# Reading the interface between an antibody and a Sel1 repeat protein

The target was a Sel1 repeat family protein from Thiothrix, possibly a single domain of it. Its site was largely helical, with aromatic side chains set among amides and charged residues.

Target sequence: MSKFPLLAFLVVFSVSANESPPTSPVPTPTNEIILDLQSEDPYVQNNLGWKYESGNGVPRNDSEAVKWFRKSAEQGNPYGQFNLGWMYENGRGIPHDLTQARQWYQRAATQGLGYAQEAMLRLGQQ

Starting antibody Fv: VH: EVQLVESGGGLVQPGGSLRLSCAASGLTSPRSYMSWVRQAPGKGLEWVSVFFSSGSTYNADSVKGRFTISRDNSKNTLYLQMNSLRAEDTAVYYCARFHFYGDSQVWGQGTTVTVSS VL: DIQMTQSPSSLSASVGDRVTITCRASQSVIFELNWYQQKPGKAPKLLIYAASILASGVPSRFSGSGSGTDFTLTISSLQPEDFAIYYCQEEGNLPSVFTFGPGTKVDIK

Predicted complex (target, then binder):
């Protein structure tokens, strides 16, 4: 059973809102983020990757986004595979790597995901 | 906060043309696609056209050859050019933005197109 | 192309009732099967994605289940704000075409 480290809780975020006096900054992840972090569902993991990339409910963090997209992608989720490929293509949260980008896009494209098929065409024209 | 606002609907005669606009406010998502979805009076939802961020577009068979989706990136605006309009094109037209992660969707309020003599 | 059907086409229910709506696809759904709620004069609102995952901010009385060709939306205890039309929707192959079911109207009894 895994919990957030107490230190990360104090440094990162708080679910609880404002406290009465004296008020301290108590940033916590939303309840939805806390539940998402414990999920093994590849669609939830992909959505969590986007939340980190966009800073939705957590501070923006491209390296964390890549981690969650990868968990999703390795479970075969075509959206996670596409998103991981995009992060490699653009060097966001992970060093730029077109070979990895094409490999992840291809896996998603083989499953019929239209955006991945379009990405393969774009990269083939380069 | 991202908002989508459709405009350009109205009354038009069969065989006529109309251009719908969808203005996006807020930041553009790097991996999203935008679509037009319509709903005829008292009927269900029907997908019409899609614009991928790559620039590729696709139309439903019911509108293929008559409708053209396009985007002006400088104005952050999506368009639907509708030609050779028919009575069955009468509907509320929604602009929507979708992402590759389940629950991040934005829908406009819709604009009404009435094709009538 | 995938064709979607929904059953029933309409139903009447009371506040507090358990409501079940089914969706059938003519072929196995490969990507996402989603559920939407639509109230008069409003755009659709996403309730469930990937057949069973609750969208952000949606009350826990909504749940989805199913796989392949058969899917179900359940409202465990109907509330006054739940009287609406419900649509299932699948994402197709290239070019990522959306196909909506015909809808199920949930009316107050």
């Amino acid at each position: 059973m895994s919990k957030f480290p107490l230190l990360a809780f104090l440094v990162v975020f708080s679910v609880s809102a404002n406290e009465s006096p004296p008020t301290s900054p108590v940033p916590t992840p939303t309840n939805e983020i806390i539940l998402d972090l414990q999920s093994e569902d590849p669609y939830v993991q992909n959505n969590l990757g986007w939340k980190y990339e966009s800073g939705n409910g957590v501070p923006r963090n491209d390296s964390e986004a890549v981690k969650w997209f990868r968990k999703s992608a390795e479970q075969g989720n075509p959206y996670g595979q596409f998103n991981l490929g995009w992060m490699y293509e653009n060097g966001r949260g992970i060093p730029h790597d077109l070979t990895q980008a094409r490999q992840w896009y291809q896996r998603a494209a083989t499953q019929g995901l239209g955006y991945a098929q379009e990405a393969m065409l774009r990269l083939g024209q380069q | 906060e991202v908002q989508l606002v459709e405009s350009g609907g109205g009354l038009v005669q069969p065989g006529g043309s109309l251009r719908l606009s969808c203005a996006a406010s807020g930041l553009t998502s790097p991996r999203s696609y935008m679509s037009w979805v319509r709903q005829a009076p008292g009927k269900g939802l029907e997908w019409v056209s899609v614009f991928f961020s790559s620039g590729s577009t696709y139309n439903a068979d019911s509108v293929k050859g008559r409708f053209t989706i396009s985007r002006d990136n400088s104005k952050n605006t999506l368009y639907l050019q509708m030609n050779s309009l028919r009575a069955e094109d009468t509907a509320v037209y929604y602009c929507a933005r979708f992402h590759f992660y389940g629950d991040s969707q934005v829908w406009g309020q819709g604009t009404t197109v009435t094709v009538s003599s | 192309d995938i064709q979607m059907t929904q059953s029933p086409s309409s139903l009447s229910a009371s506040v507090g009732d358990r409501v079940t709506i089914t969706c059938r696809a003519s072929q196995s759904v490969i990507f996402e099967l989603n559920w939407y709620q639509q109230k008069p004069g409003k755009a659709p609102k996403l309730l469930i994605y990937a057949a069973s995952i609750l969208a952000s901010g949606v009350p826990s009385r909504f749940s989805g289940s199913g796989s392949g060709t058969d899917f179900t939306l359940t409202i465990s205890s109907l509330q006054p704000e739940d009287f609406a039309i419900y649509y299932c929707q699948e994402e197709g192959n290239l070019p990522s075409v959306f196909t909506f079911g015909p809808g199920t109207k949930v009316d107050i009894k």

Residues are numbered sequentially along each chain, without a standard antibody scheme. All structures and binding outcomes here were computed predictions, never measurements. Each mutant was built on the best design so far, called the current lead, and compared with it.

## 1. Light-chain N93S

Predicted affinity for the light-chain N93S mutant stayed about the same. Both asparagine and serine at this CDR-L3 position only grazed the target's Gly112. Elsewhere, heavy-chain Tyr101 lost its hydrogen bond to target Trp50 without evident cost.

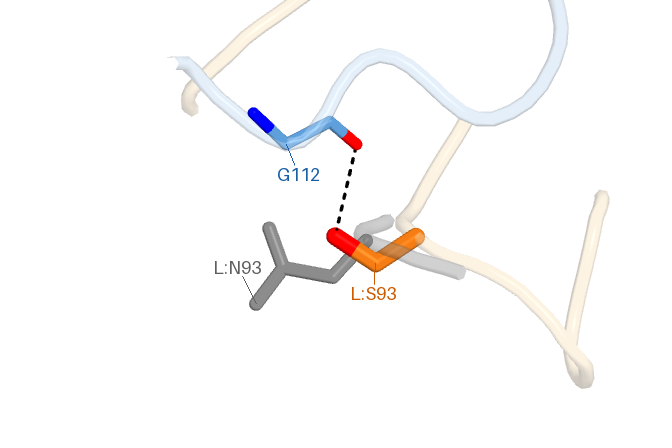
Light-chain N93S near target Gly112, with the old side chain gray, the new one orange and target residues blue. The close-ups each come from a single predicted structure, whose polar contacts are dashed; only those that persist from model to model count as bonds in the text.

## 2. Heavy-chain F100K and light-chain Y49Q

Heavy-chain F100K with light-chain Y49Q weakened predicted affinity, and no reliable pose emerged. Phe100, in CDR-H3, had rested against the target's Tyr79, Phe82 and Tyr115, whereas framework Tyr49 made only glancing contact. Placing a charge among those rings was plausibly costly, though neither mutation was tested alone.

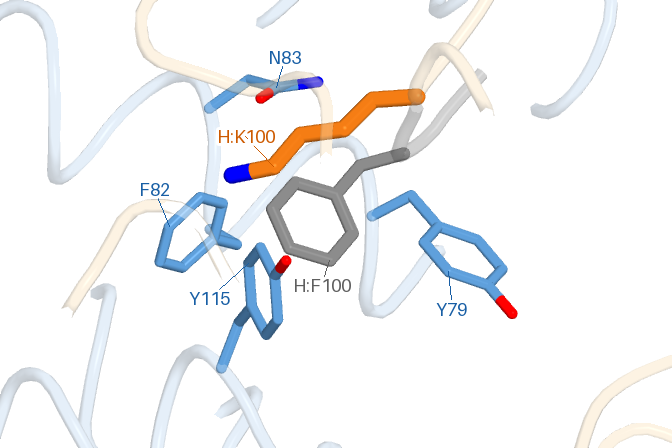
Heavy-chain F100K, laid onto the earlier design's pose, with target Tyr79, Phe82, Asn83 and Tyr115.

## 3. Heavy-chain Y33F and light-chain E91W

With heavy-chain Y33F and light-chain E91W, modelled binding strength shrank, and the pose became uncertain. Tyr33 in CDR-H1 had packed against target Tyr115, and Glu91 in CDR-L3 had hydrogen-bonded to target Tyr79. The missing hydroxyl, the lost carboxylate or tryptophan's bulk could each have been responsible.

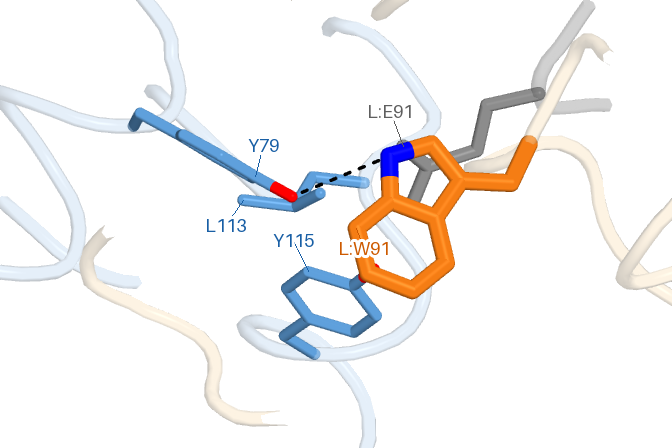
Light-chain E91W with target Tyr79, Leu113 and Tyr115.

## 4. Heavy-chain S29G and Y101L

After heavy-chain S29G and Y101L, predicted binding moved neither up nor down appreciably. Ser29 in CDR-H1 had been peripheral. Tyr101 in CDR-H3 had contacted target Asn47 and Trp50; in a shifted pose, leucine met Tyr43 and Tyr79 while its backbone hydrogen-bonded to Trp50. The ring seemed replaceable.

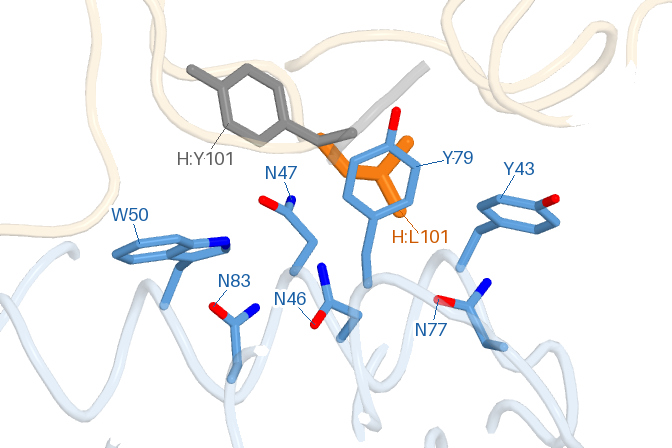
Heavy-chain Y101L with target Tyr43, Asn47, Trp50 and Tyr79.

## 5. Heavy-chain S54G and F100I

The heavy-chain S54G and F100I mutant was much like the current lead in predicted binding. Ser54 in CDR-H2 had only brushed target Glu118. Isoleucine lost Phe100's backbone hydrogen bond to target Asn46 but kept its packing against Tyr79, Phe82 and Tyr115, suggesting that nonpolar bulk mattered more than aromaticity.

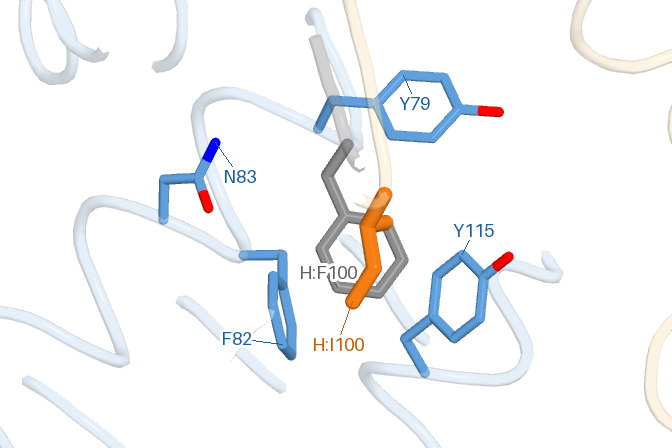
Heavy-chain F100I with target Tyr79, Phe82, Asn83 and Tyr115.

## 6. Light-chain A50P and I53A

With light-chain A50P and I53A in CDR-L2, the antibody was expected to bind about as before. Both original residues had touched target Tyr43. The pose shifted: Pro50 met target Tyr79, Ala53 barely reached Asn47, and light-chain Ala51 took over against Tyr43, perhaps compensating.

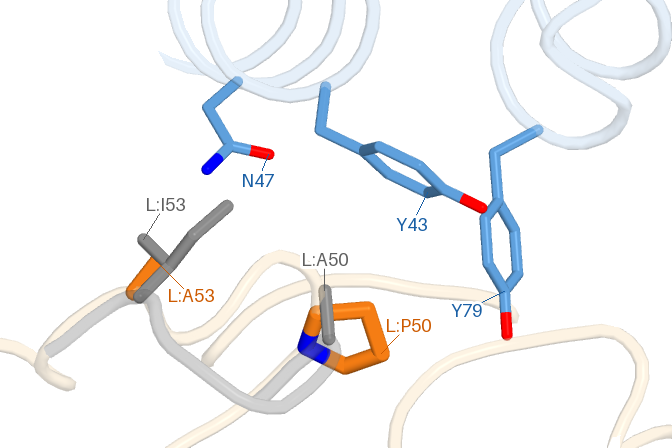
Light-chain A50P and I53A with target Tyr43, Asn47 and Tyr79, the old binder laid onto the new pose.

## 7. Light-chain F31P and S96R

Predicted affinity for the light-chain F31P and S96R mutant held roughly steady. Proline gave up the packing of CDR-L1 Phe31 against target Pro78 and Gln111 through Leu113, while position 96 made no lasting contact either way. The contacts did not explain why this loss was tolerated.

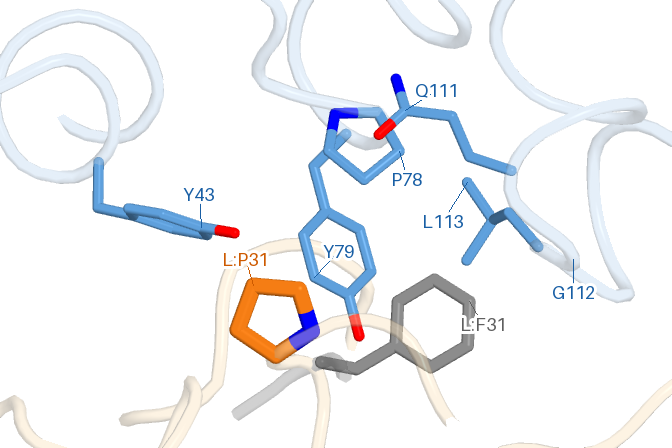
Light-chain F31P with target Tyr43, Pro78, Gln111, Gly112 and Leu113.

## 8. Heavy-chain R31H and Y101K

Heavy-chain R31H with Y101K left predicted affinity essentially as it was. Arg31 in CDR-H1 had formed a salt bridge with target Glu53, hydrogen-bonded to Asn83 and packed against Phe82 and Trp86. Histidine engaged only Trp86, but the pose shifted and Lys101 paired with Glu53, possibly standing in for the arginine.

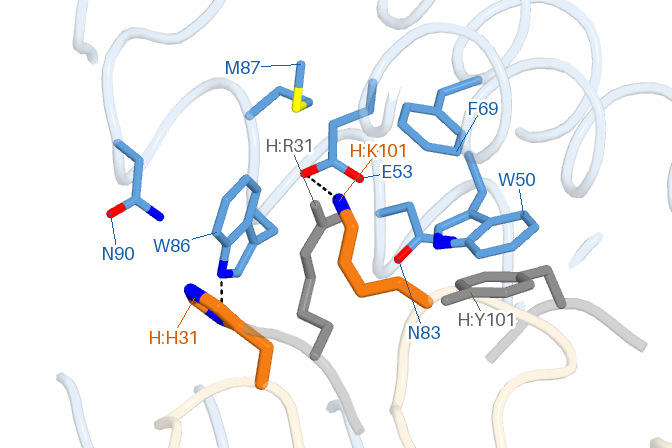
Heavy-chain R31H and Y101K with target Trp50, Glu53, Asn83 and Trp86.

## 9. Heavy-chain R31V and D103L

For the heavy-chain R31V and D103L mutant, computed binding strength fell, and no dependable pose was found. Nonpolar side chains could reproduce neither Arg31's salt bridge with target Glu53 nor the hydrogen bond from CDR-H3 Asp103 to target Asn47. Either loss might have mattered.

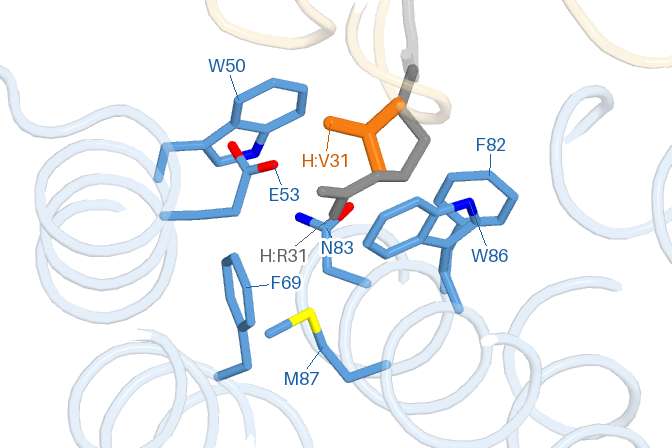
Heavy-chain R31V with target Glu53, Phe82, Asn83 and Trp86.

## 10. Heavy-chain R31L and S56H

After heavy-chain R31L and S56H, predicted binding moved downward, again without a trustworthy pose. Ser56 in CDR-H2 had hydrogen-bonded to target Glu118, so its replacement may have contributed. Still, the position 31 mutants together suggested that target Glu53 needed a positive partner, which leucine could not supply.

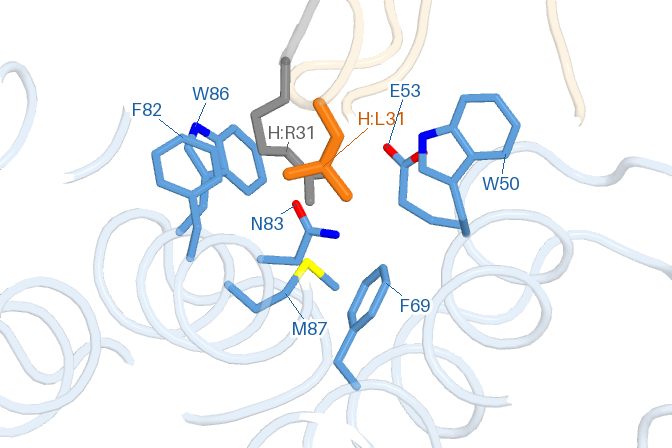
Heavy-chain R31L with target Glu53, Phe82, Asn83 and Trp86.

## 11. Heavy-chain F52Y and light-chain I53R

The mutant carrying heavy-chain F52Y and light-chain I53R was predicted to be a stronger binder and became the current lead. Tyr52 in CDR-H2 packed against target Tyr115, as phenylalanine had. Arg53 gave up isoleucine's contact with target Val44, stayed against Tyr43 and added a salt bridge to Asp41. That charge pair was an appealing explanation, but F52Y came with it, and light-chain Phe31 and Glu32 also gained contacts with target Tyr79.

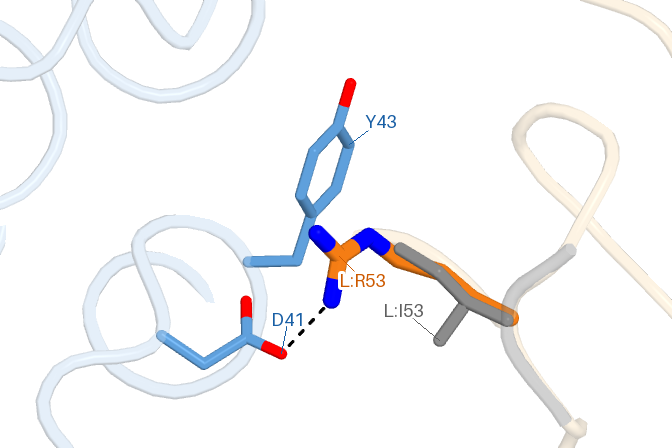
Light-chain I53R with target Asp41 and Tyr43, the old binder laid onto the new pose.

## 12. Heavy-chain Y101N and light-chain I30N

Once heavy-chain Y101N and light-chain I30N were added, the antibody was predicted to bind more tightly, and both were carried forward. Tyr101 had leaned on target Trp50; asparagine instead hydrogen-bonded to Asn46 and Asn83, while heavy-chain His99 and Phe100 covered Trp50. Amides both donate and accept hydrogen bonds, which may have suited this spot better than leucine or lysine. Asn30 in CDR-L1 kept isoleucine's contact with target Gln111, and its share of the gain was unknown.

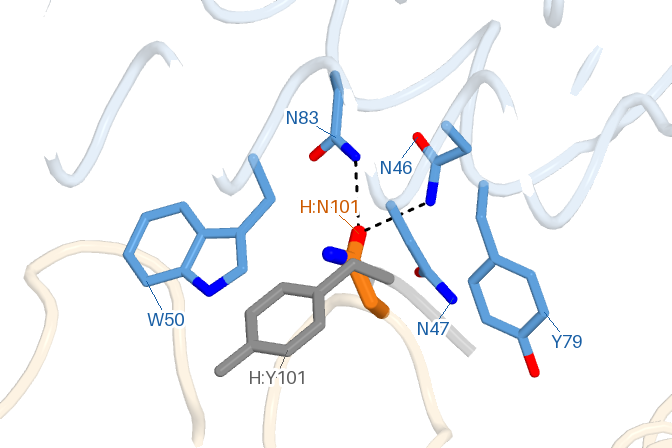
Heavy-chain Y101N with target Asn46, Trp50 and Asn83.

## 13. Heavy-chain S56R

Predicted affinity for the heavy-chain S56R mutant went up, making it the current lead. Serine had hydrogen-bonded to target Glu118. Arginine formed a salt bridge there, packed against Leu121 and hydrogen-bonded to Gln125. This lone mutation earned the credit, probably through a combination of reach and charge that serine and histidine lacked.

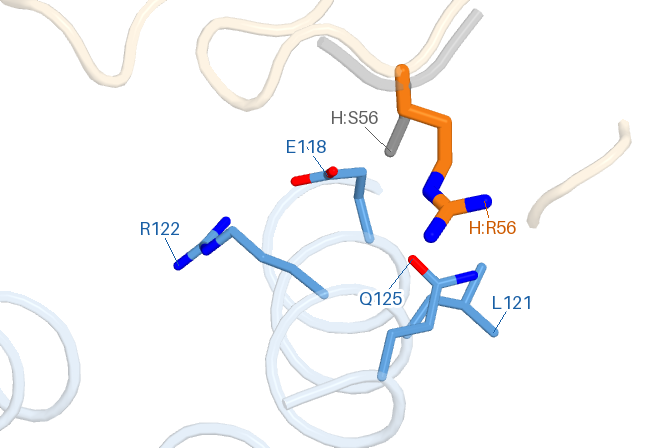
Heavy-chain S56R with target Glu118, Leu121, Arg122 and Gln125.

## 14. Heavy-chain S32Y and light-chain E32F

Heavy-chain S32Y with light-chain E32F left modelled affinity about unchanged. Tyr32 in CDR-H1 found no steady partner. Phe32 in CDR-L1 replaced glutamate's faint contacts with packing against target Pro78 and Gln111 through Leu113, but neighbouring light-chain Phe31 lost Tyr79 and Leu113. The changes may have cancelled out.

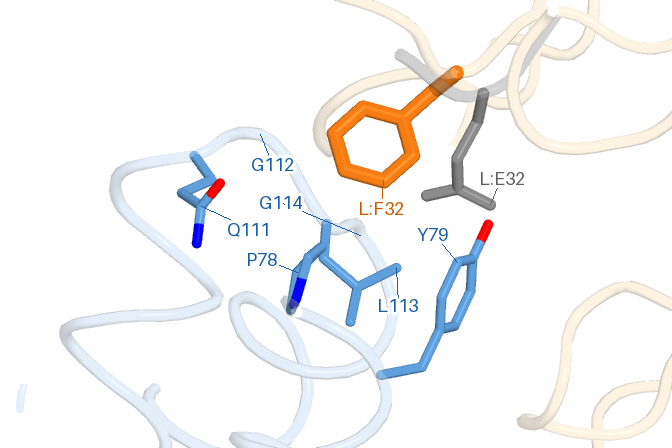
Light-chain E32F with target Pro78, Tyr79, Gln111, Gly112 and Leu113.

## 15. Heavy-chain F100Y

For the heavy-chain F100Y mutant, predicted binding strength shrank sharply. Phe100 had packed against target Trp50, Phe82, Asn83 and Tyr115. Tyrosine hydrogen-bonded to Trp50 and Glu53 but left Tyr115, and light-chain Asn30 and Phe31 lost contacts too. The hydroxyl may have drawn the ring out of place, so new hydrogen bonds did not guarantee a better interface.

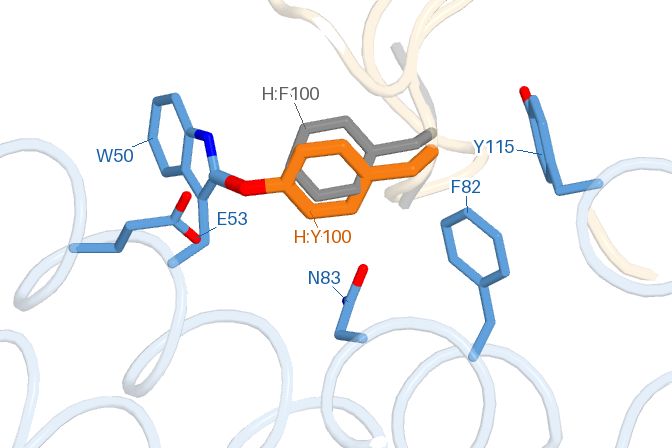
Heavy-chain F100Y with target Trp50, Glu53, Phe82, Asn83 and Tyr115.

## The final design and the target's preferences

The best design was mutant 13, carrying heavy-chain F52Y, S56R and Y101N with light-chain I30N and I53R. It was predicted to bind far better than the starting antibody, with a confidently modelled interface.

Final sequence: VH: EVQLVESGGGLVQPGGSLRLSCAASGLTSPRSYMSWVRQAPGKGLEWVSVFYSSGRTYNADSVKGRFTISRDNSKNTLYLQMNSLRAEDTAVYYCARFHFNGDSQVWGQGTTVTVSS VL: DIQMTQSPSSLSASVGDRVTITCRASQSVNFELNWYQQKPGKAPKLLIYAASRLASGVPSRFSGSGSGTDFTLTISSLQPEDFAIYYCQEEGNLPSVFTFGPGTKVDIK

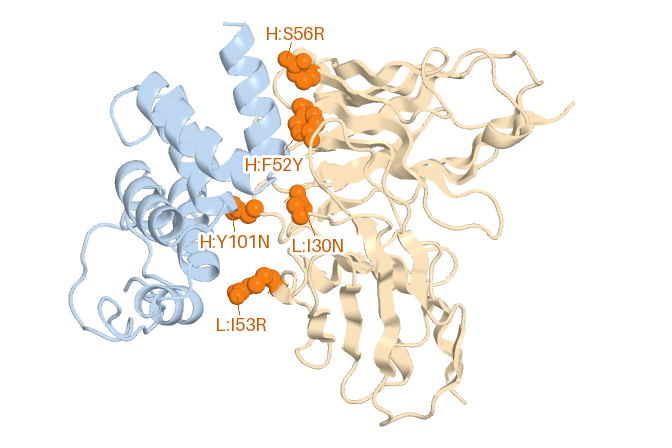
The whole final complex, with the target pale blue, the binder pale orange and side chains differing from the start as orange spheres.

The predictions favored a nonpolar side chain at heavy-chain 100, against target Phe82 and Tyr115, with heavy-chain Tyr33 and Tyr52 also meeting Tyr115. Around this core, they favored arginines facing the target's acids: heavy-chain 31 for Glu53, heavy-chain 56 for Glu118 and light-chain 53 for Asp41. Of these, only position 56 was tested alone. Asparagine at heavy-chain 101 appeared to suit target Asn46 and Asn83, while CDR-L1 tolerated varied side chains.

The predictions argued most clearly against tyrosine at heavy-chain 100. On the weaker evidence of paired mutations, they also discouraged lysine there, aliphatic residues at heavy-chain 31, and combining heavy-chain Y33F with light-chain E91W.